# Editing a minibinder against a bacterial F5/8 type C domain-containing protein

The target was a bacterial F5/8 type C domain-containing protein.

Target sequence: MKRDLRSNVDVAQTLAPAARVNGTANGVTVDLQGYESAMFAFEAGAWTDGSHTPSIQHSDDGTTFVAAAAPDIQGAFAPVTSGTGQNAVQRVGYVGSKRYVRGSVLTSGATTGLVQSMAVVRSRARVSPLP

Starting binder: SLNENEYHQVAAEAMLKKIEKVKKEYGGKIKEEDAKKALEEFVKELKKKLEENGLEDKEMKERIIAPHGKVFKNWLKKLIAAQ

This is the structural model for those sequences.
């Protein structure tokens, strides 16, 4: 049995890398069946303008999504509204019980926007034995 | 207390609605005097929207309104410059 990260962790893209402008970008559905834990990684690249607010959505059926409420979320995404948040990665855990998740980013006031992506890190097993 | 992310969602939605109103009212061209008025209206409308949603913590409102005002102001400047 392998204990390395590569063997026990999967990374699935929910929002492909792109500069995003006004509107809501909803990510690709990620199925958590068979995984015990999940974490969202939001990567911000270059910021030019706009307010960009990432969030987590979840669903029982994979088609009807609602925003994950605070009890189902570990941590918080900080919106990117200036160059302060650019070129950084933010991590927010999902601790809810729904099978399907996706990322979502609400953008306003953007002519060029923020280069961004979002991935879901999924683990099949709890943390390996202590070091 | 209230989730800071909810304040940001309300602010972003208010800005999108305001951008649509500006585009419709001015046809994608705006003068500095009207842009100043639009910014003042946006700040007022955002404060009202936060209160309507029960998002009334004074420190949180200040942390939300200022950055979104700056983003909207920058958007107006770019709209003027494109003319």
């Amino acid at each position: 049995m392998k204990r390395d990260l590569r063997s026990n962790v999967d990374v699935a893209q929910t929002l492909a890398p792109a500069a995003r402008v006004n509107g809501t970008a909803n990510g690709v559905t990620v199925d958590l069946q068979g995984y015990e834990s999940a974490m969202f990684a939001f990567e911000a690249g270059a910021w030019t303008d706009g307010s960009h607010t990432p969030s987590i959505q979840h669903s029982d059926d994979g088609t009807t999504f609602v925003a994950a409420a605070a009890p189902d979320i570990q941590g918080a995404f900080a919106p990117v509204t200036s160059g302060t948040g650019q070129n950084a990665v933010q991590r927010v855990g999902y601790v809810g019980s729904k099978r399907y998740v996706r990322g979502s980013v609400l953008t306003s006031g953007a002519t060029t926007g923020l280069v961004q992506s979002m991935a879901v890190v999924r683990s099949r097993a709890r943390v390996s034995p202590l070091p | 207390s209230l989730n800071e992310n909810e304040y940001h969602q309300v602010a972003a939605e208010a800005m999108l609605k305001k951008i649509e109103k500006v585009k419709k009212e001015y046809g994608g061209k705006i003068k500095e005097e009207d842009a100043k008025k639009a910014l003042e209206e946006f700040v007022k409308e955002l404060k009202k929207k936060l209160e309507e949603n029960g998002l009334e913590d004074k420190e949180m409102k200040e942390r939300i309104i200022a950055p979104h005002g700056k983003v909207f102001k920058n958007w107006l400047k770019k709209l003027i410059a494109a003319q």

All structures and outcomes here were computed rather than measured, so read every effect on binding as a prediction.

## The contact faces of helices 1 and 3

Round 1 applied Q9S/E13D/K78R to the starting design and was predicted to impair binding severely. Binder Gln9 had rested against target Thr53, binder Glu13 had grazed target Leu106, and binder Lys78 had formed a salt bridge with target Asp49. The variant could not be placed reliably on the target, so no single edit could be blamed.

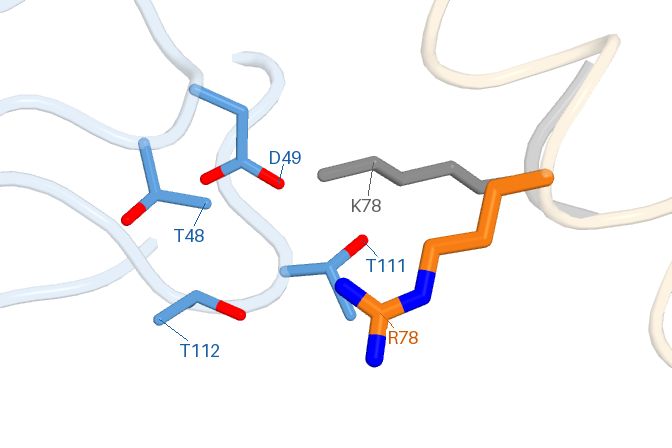
K78R overlaid on the earlier pose near target Asp49 and Thr111, with the old side chain gray, the new one orange and target residues blue. Only one of the repeated predictions is pictured each time, with dashes for its possible hydrogen bonds; the text goes by what most predictions agree on, which may be fewer bonds.

In round 2, H8Y underperformed the starting design in silico by a wide margin. Binder His8, on helix 1, had lain against target Pro79. The larger tyrosine yielded no dependable pose, leaving no contacts to explain the loss.

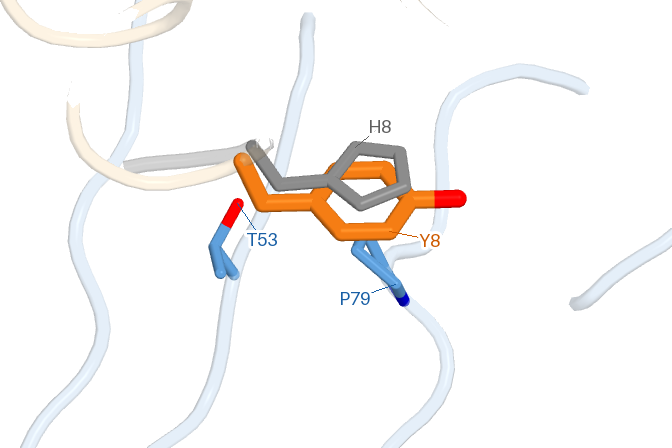
H8Y overlaid on the earlier pose, beside target Thr53 and Pro79.

Round 3 brought V71I, which was predicted to improve binding and became the incumbent, the design used for further edits. Like valine, binder Ile71 on helix 3 sat against target Gly50, Ser51, Thr81 and Gly109, and its extra carbon probably filled that patch better. Elsewhere, the backbone of binder Ala12 gained a hydrogen bond to target Ser108, while binder Leu16 and Lys78 reached target Gly23 and Thr111, respectively.

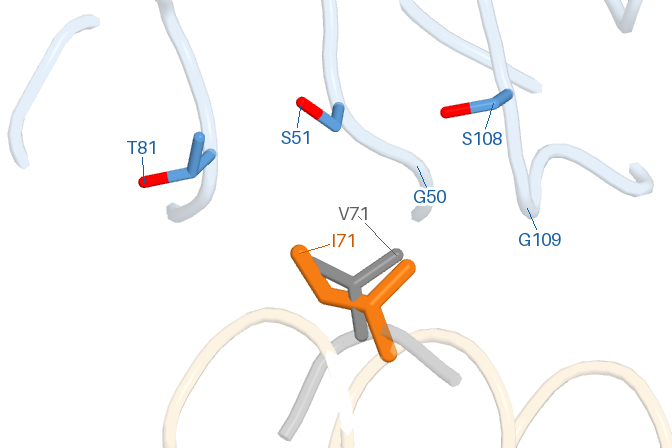
V71I among target Gly50, Ser51, Thr81 and Gly109.

## Along helix 1

N5Q, in round 4, left predicted binding essentially unchanged and was not kept. Binder Gln5 preserved asparagine's hydrogen bond to the backbone of target Phe77 and added packing against target Ala76 and Phe77, to no evident benefit.

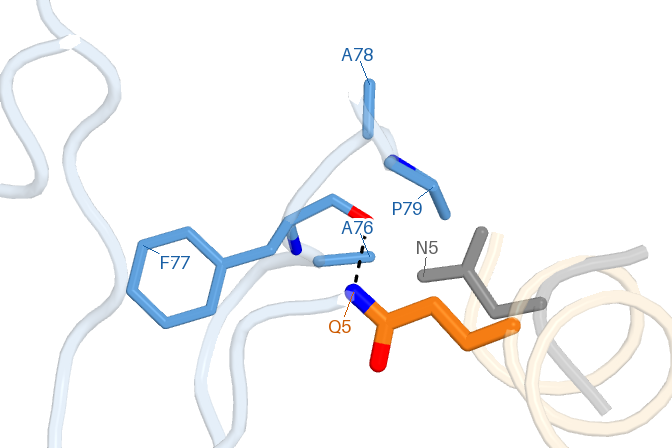
N5Q beside target Ala76 and Phe77.

Round 5 combined H8Y/I19Q, which outperformed the incumbent in silico and replaced it. Binder Tyr8 kept histidine's contact with target Pro79 and extended to target Thr81. Where binder Ile19 had only skimmed the surface, Gln19 hydrogen-bonded to target Asn22 and the backbone of target Gly109, suggesting that an amide suited these polar loop groups. The bond from binder Ala12 to target Ser108 disappeared. Since H8Y alone had fared badly, tyrosine's value may have depended on binder Gln19, Ile71 or both.

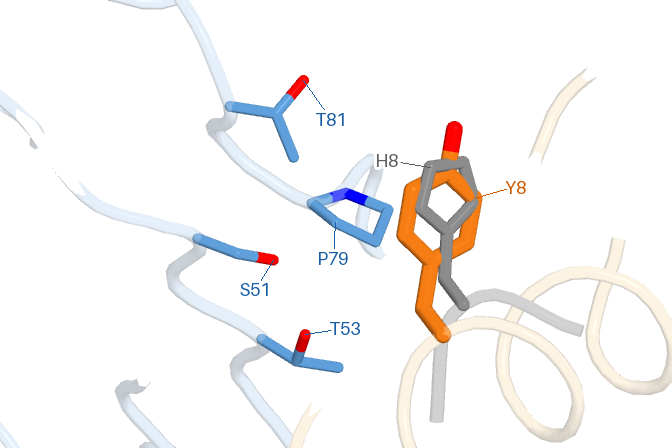
H8Y beside target Pro79 and Thr81.

With Q9L/K47R, round 6 was predicted to impair binding. Binder Gln9 had only brushed target Leu106 in the incumbent, whereas Leu9 leaned on target Thr53. Binder position 47, on helix 2, made no lasting target contact with either side chain. These contacts did not explain the decline.

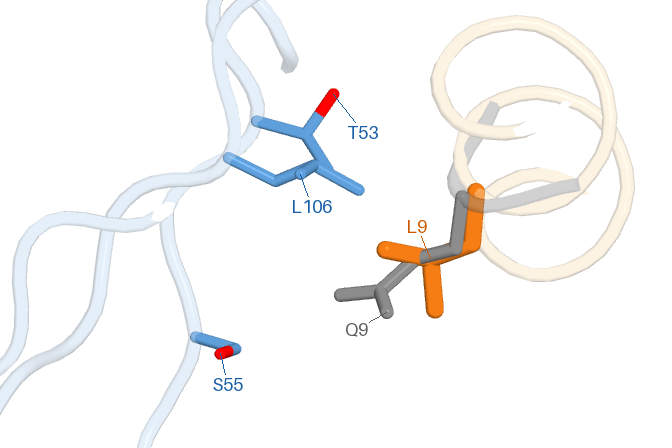
Q9L near target Thr53 and Leu106.

Round 7 paired N5Q/Q9L and underperformed in silico. This happened although binder Gln5 gained packing against target Thr53 and a hydrogen bond to the backbone of target Pro54, and binder Leu9 met target Thr53 and Leu106. Q9L was common to this setback and the previous one, hinting that losing the polar amide was costly, but it was never tested alone.

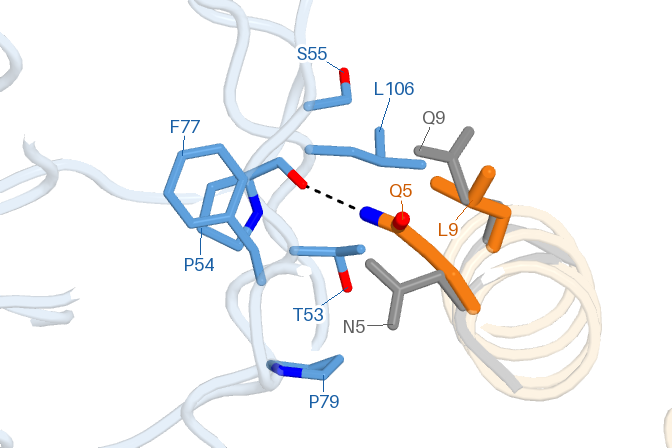
N5Q/Q9L near target Thr53, Pro54 and Leu106.

## Around target Ser51, Thr81 and Ser108

In round 8, Y8Q/H68R was predicted to impair binding sharply. Binder Gln8 retained target Pro79 but lost Thr81. Binder Arg68 kept histidine's hydrogen bond to target Ser51 and added another to target Ser108, yet binder Ile71 and Leu16 lost their respective packing against those serines. The long arginine may have crowded its neighbors, though removing the tyrosine ring could also have mattered.

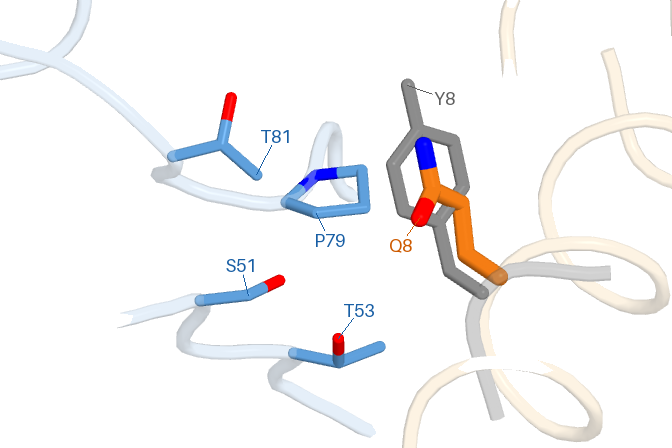
Y8Q beside target Pro79 and Thr81.

The M15H/K78Y variant of round 9 greatly underperformed the incumbent in silico. Binder His15 stayed against target Ser108, as methionine had, and added a hydrogen bond to it. Binder Tyr78 still touched target Thr111 but, being uncharged, gave up the salt bridge to target Asp49. The start of helix 1 gained contacts while others vanished, including the bond from binder His68 to target Ser51. Losing the charge pair was a plausible cause, though not an isolated one.

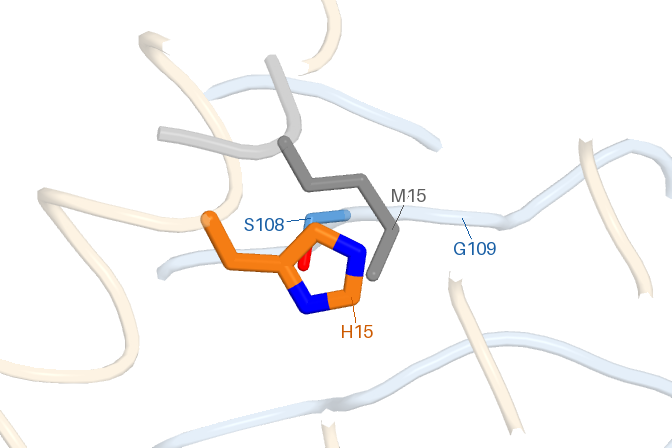
M15H beside target Ser108 and Gly109.

Round 10 introduced N5Q/A12G/P67I, which was predicted to improve binding, and all three edits were carried forward. Binder Gln5 engaged target Thr53 and hydrogen-bonded to the backbone of target Pro54. Binder Gly12 gave up most of alanine's contact with target Leu106, while binder Gln9 settled against that leucine and bonded to the backbone of target Thr53. On helix 3, binder Ile67 reached target Thr81, where proline had made no stable contact. Removing the alanine methyl may have let helix 1 sit closer, but the credit belonged to the set.

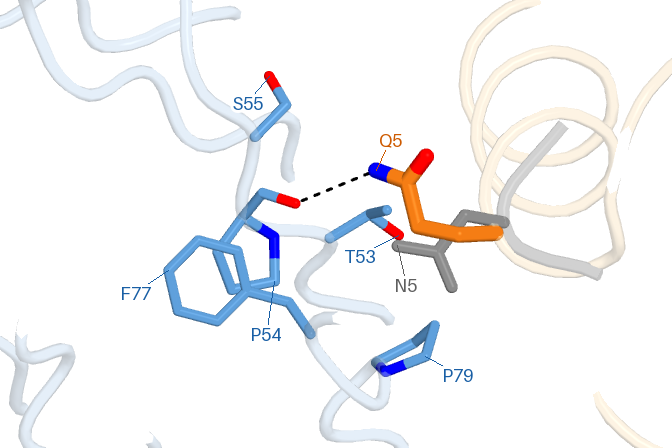
N5Q near target Thr53, Pro54 and Ser55.

## Helix 1 and the loop beyond it

I30V, in round 11, performed on a par with the incumbent in silico and was set aside. Neither side chain at this binder loop position held a contact with the target.

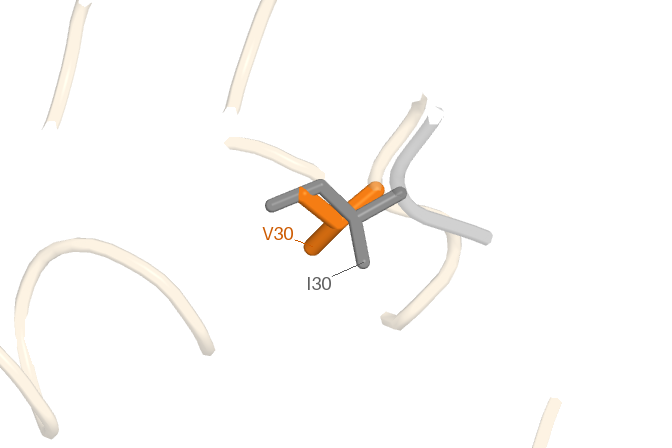
I30V, with no target residue close enough to be drawn.

Round 12 tested Q5N/E13K/Q19E, with no clear change in predicted binding, so the incumbent stayed. Binder Asn5 lost packing against target Thr53 but bonded to the backbones of target Pro54 and Phe77. Binder Lys13, like glutamate, merely grazed target Leu106, and binder Glu19 kept the bonds to target Asn22 and Gly109. Preserved hydrogen bonding may explain why the changes in charge were tolerated.

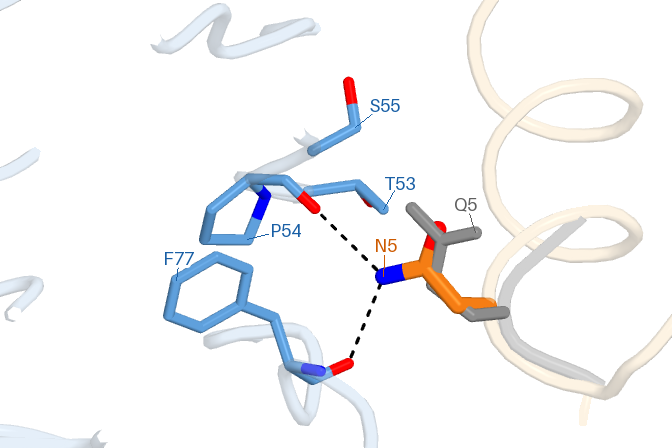
Q5N near target Pro54 and Phe77.

For G12P/L16Q in round 13, the prediction was a large impairment of binding. Binder Pro12 gained contacts with target Leu106 and Ser108, but binder Gln16 kept little of leucine's packing against target Asn22, Gly23 and Ser108. Binder Gln5 also let go of target Thr53 and Pro54, and binder Tyr8 of target Thr81. Proline may have distorted helix 1, and polar glutamine may have been a poor substitute for leucine.

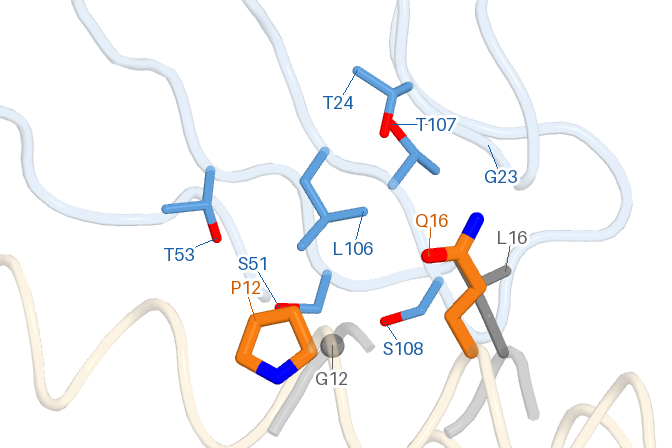
G12P/L16Q near target Gly23, Leu106 and Ser108.

Round 14 tried I30L, which roughly matched the incumbent in silico and was not adopted. Binder Leu30, like isoleucine and valine, had no persistent target contact, consistent with a position outside the interface.

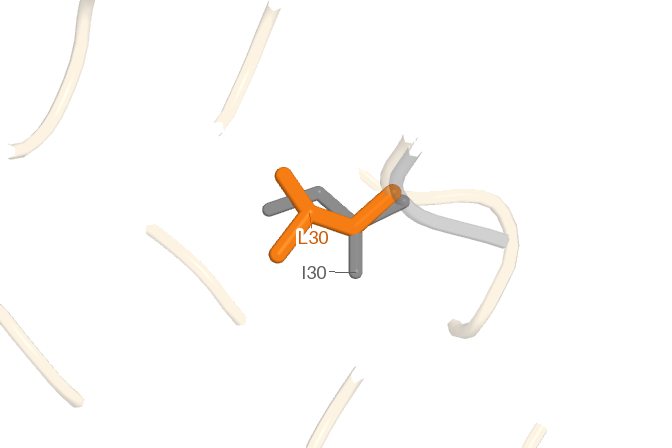
I30L, with no target residue within drawing distance.

## Facing target Thr53, Pro79 and Thr81

Q5H/Q9Y/I71Y, in round 15, underperformed heavily in silico. Binder His5 added contacts with target Ser55 and Phe77, while binder Tyr9 kept its packing but lost the bond to the backbone of target Thr53. Binder Tyr71 left target Gly50, Ser51 and Gly109, lying instead against target Trp47 and Thr81 and bonding to the latter's backbone. Binder Ile67 lost its hold on that threonine. The ring was perhaps too large for the patch that isoleucine had filled, although the other edits may have contributed.

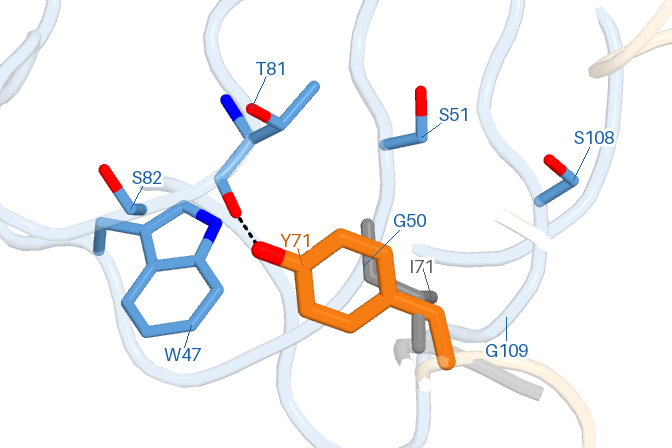
I71Y among target Trp47, Gly50, Ser51, Thr81 and Gly109.

Round 16 made the edits Y8W/M15N and was predicted to impair binding. Binder Trp8 held target Pro79 but not Thr81, while binder Asn15 remained against target Ser108. Binder Gln5 traded packing against target Thr53 for Phe77, and binder Lys78 lost target Thr111. Either the bulkier ring or the shorter, polar asparagine could have shifted the fit.

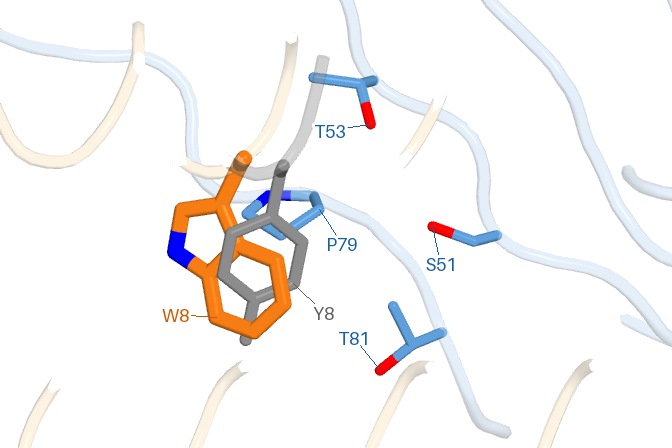
Y8W beside target Pro79 and Thr81.

## The interface as a whole

The best design was the incumbent from round 10. It carried N5Q/H8Y/A12G/I19Q/P67I/V71I, far outperformed the start in silico and had a confidently predicted interface.

Final binder: SLNEQEYYQVAGEAMLKKQEKVKKEYGGKIKEEDAKKALEEFVKELKKKLEENGLEDKEMKERIIAIHGKIFKNWLKKLIAAQ

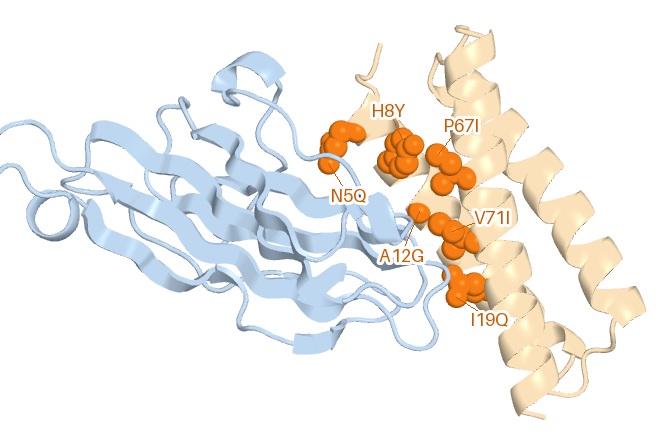
The whole final complex, with the target pale blue, the binder pale orange and side chains that differ from the start as orange spheres.

On binder helix 1, the predictions favored hydrogen-bonding side chains at positions 5, 9 and 19, facing target Pro54, Thr53 and the Asn22 and Gly109 loops, respectively. Among them, binder Tyr8 covered target Pro79 and Thr81, though it succeeded only alongside other edits. Hydrophobic binder Met15 and Leu16 lay against target Ser108, with a small residue nearby at binder position 12.

On helix 3, they favored binder isoleucines at 67 and 71 around target Thr81, with Ile71 the only gain traced to a single edit. Binder His68 supplied a hydrogen bond to target Ser51, and binder Lys78 a positive charge for target Asp49. Binder Trp75 covered target Gly109 but was never varied.

The changes to avoid, all inferred from combined edits, were proline within helix 1, loss of glutamine at binder position 9, polar replacements at 15 or 16, arginine at 68, an aromatic ring at 71 and replacement of Lys78. New hydrogen bonds did not rescue predicted binding in variants that gave up much of the established packing.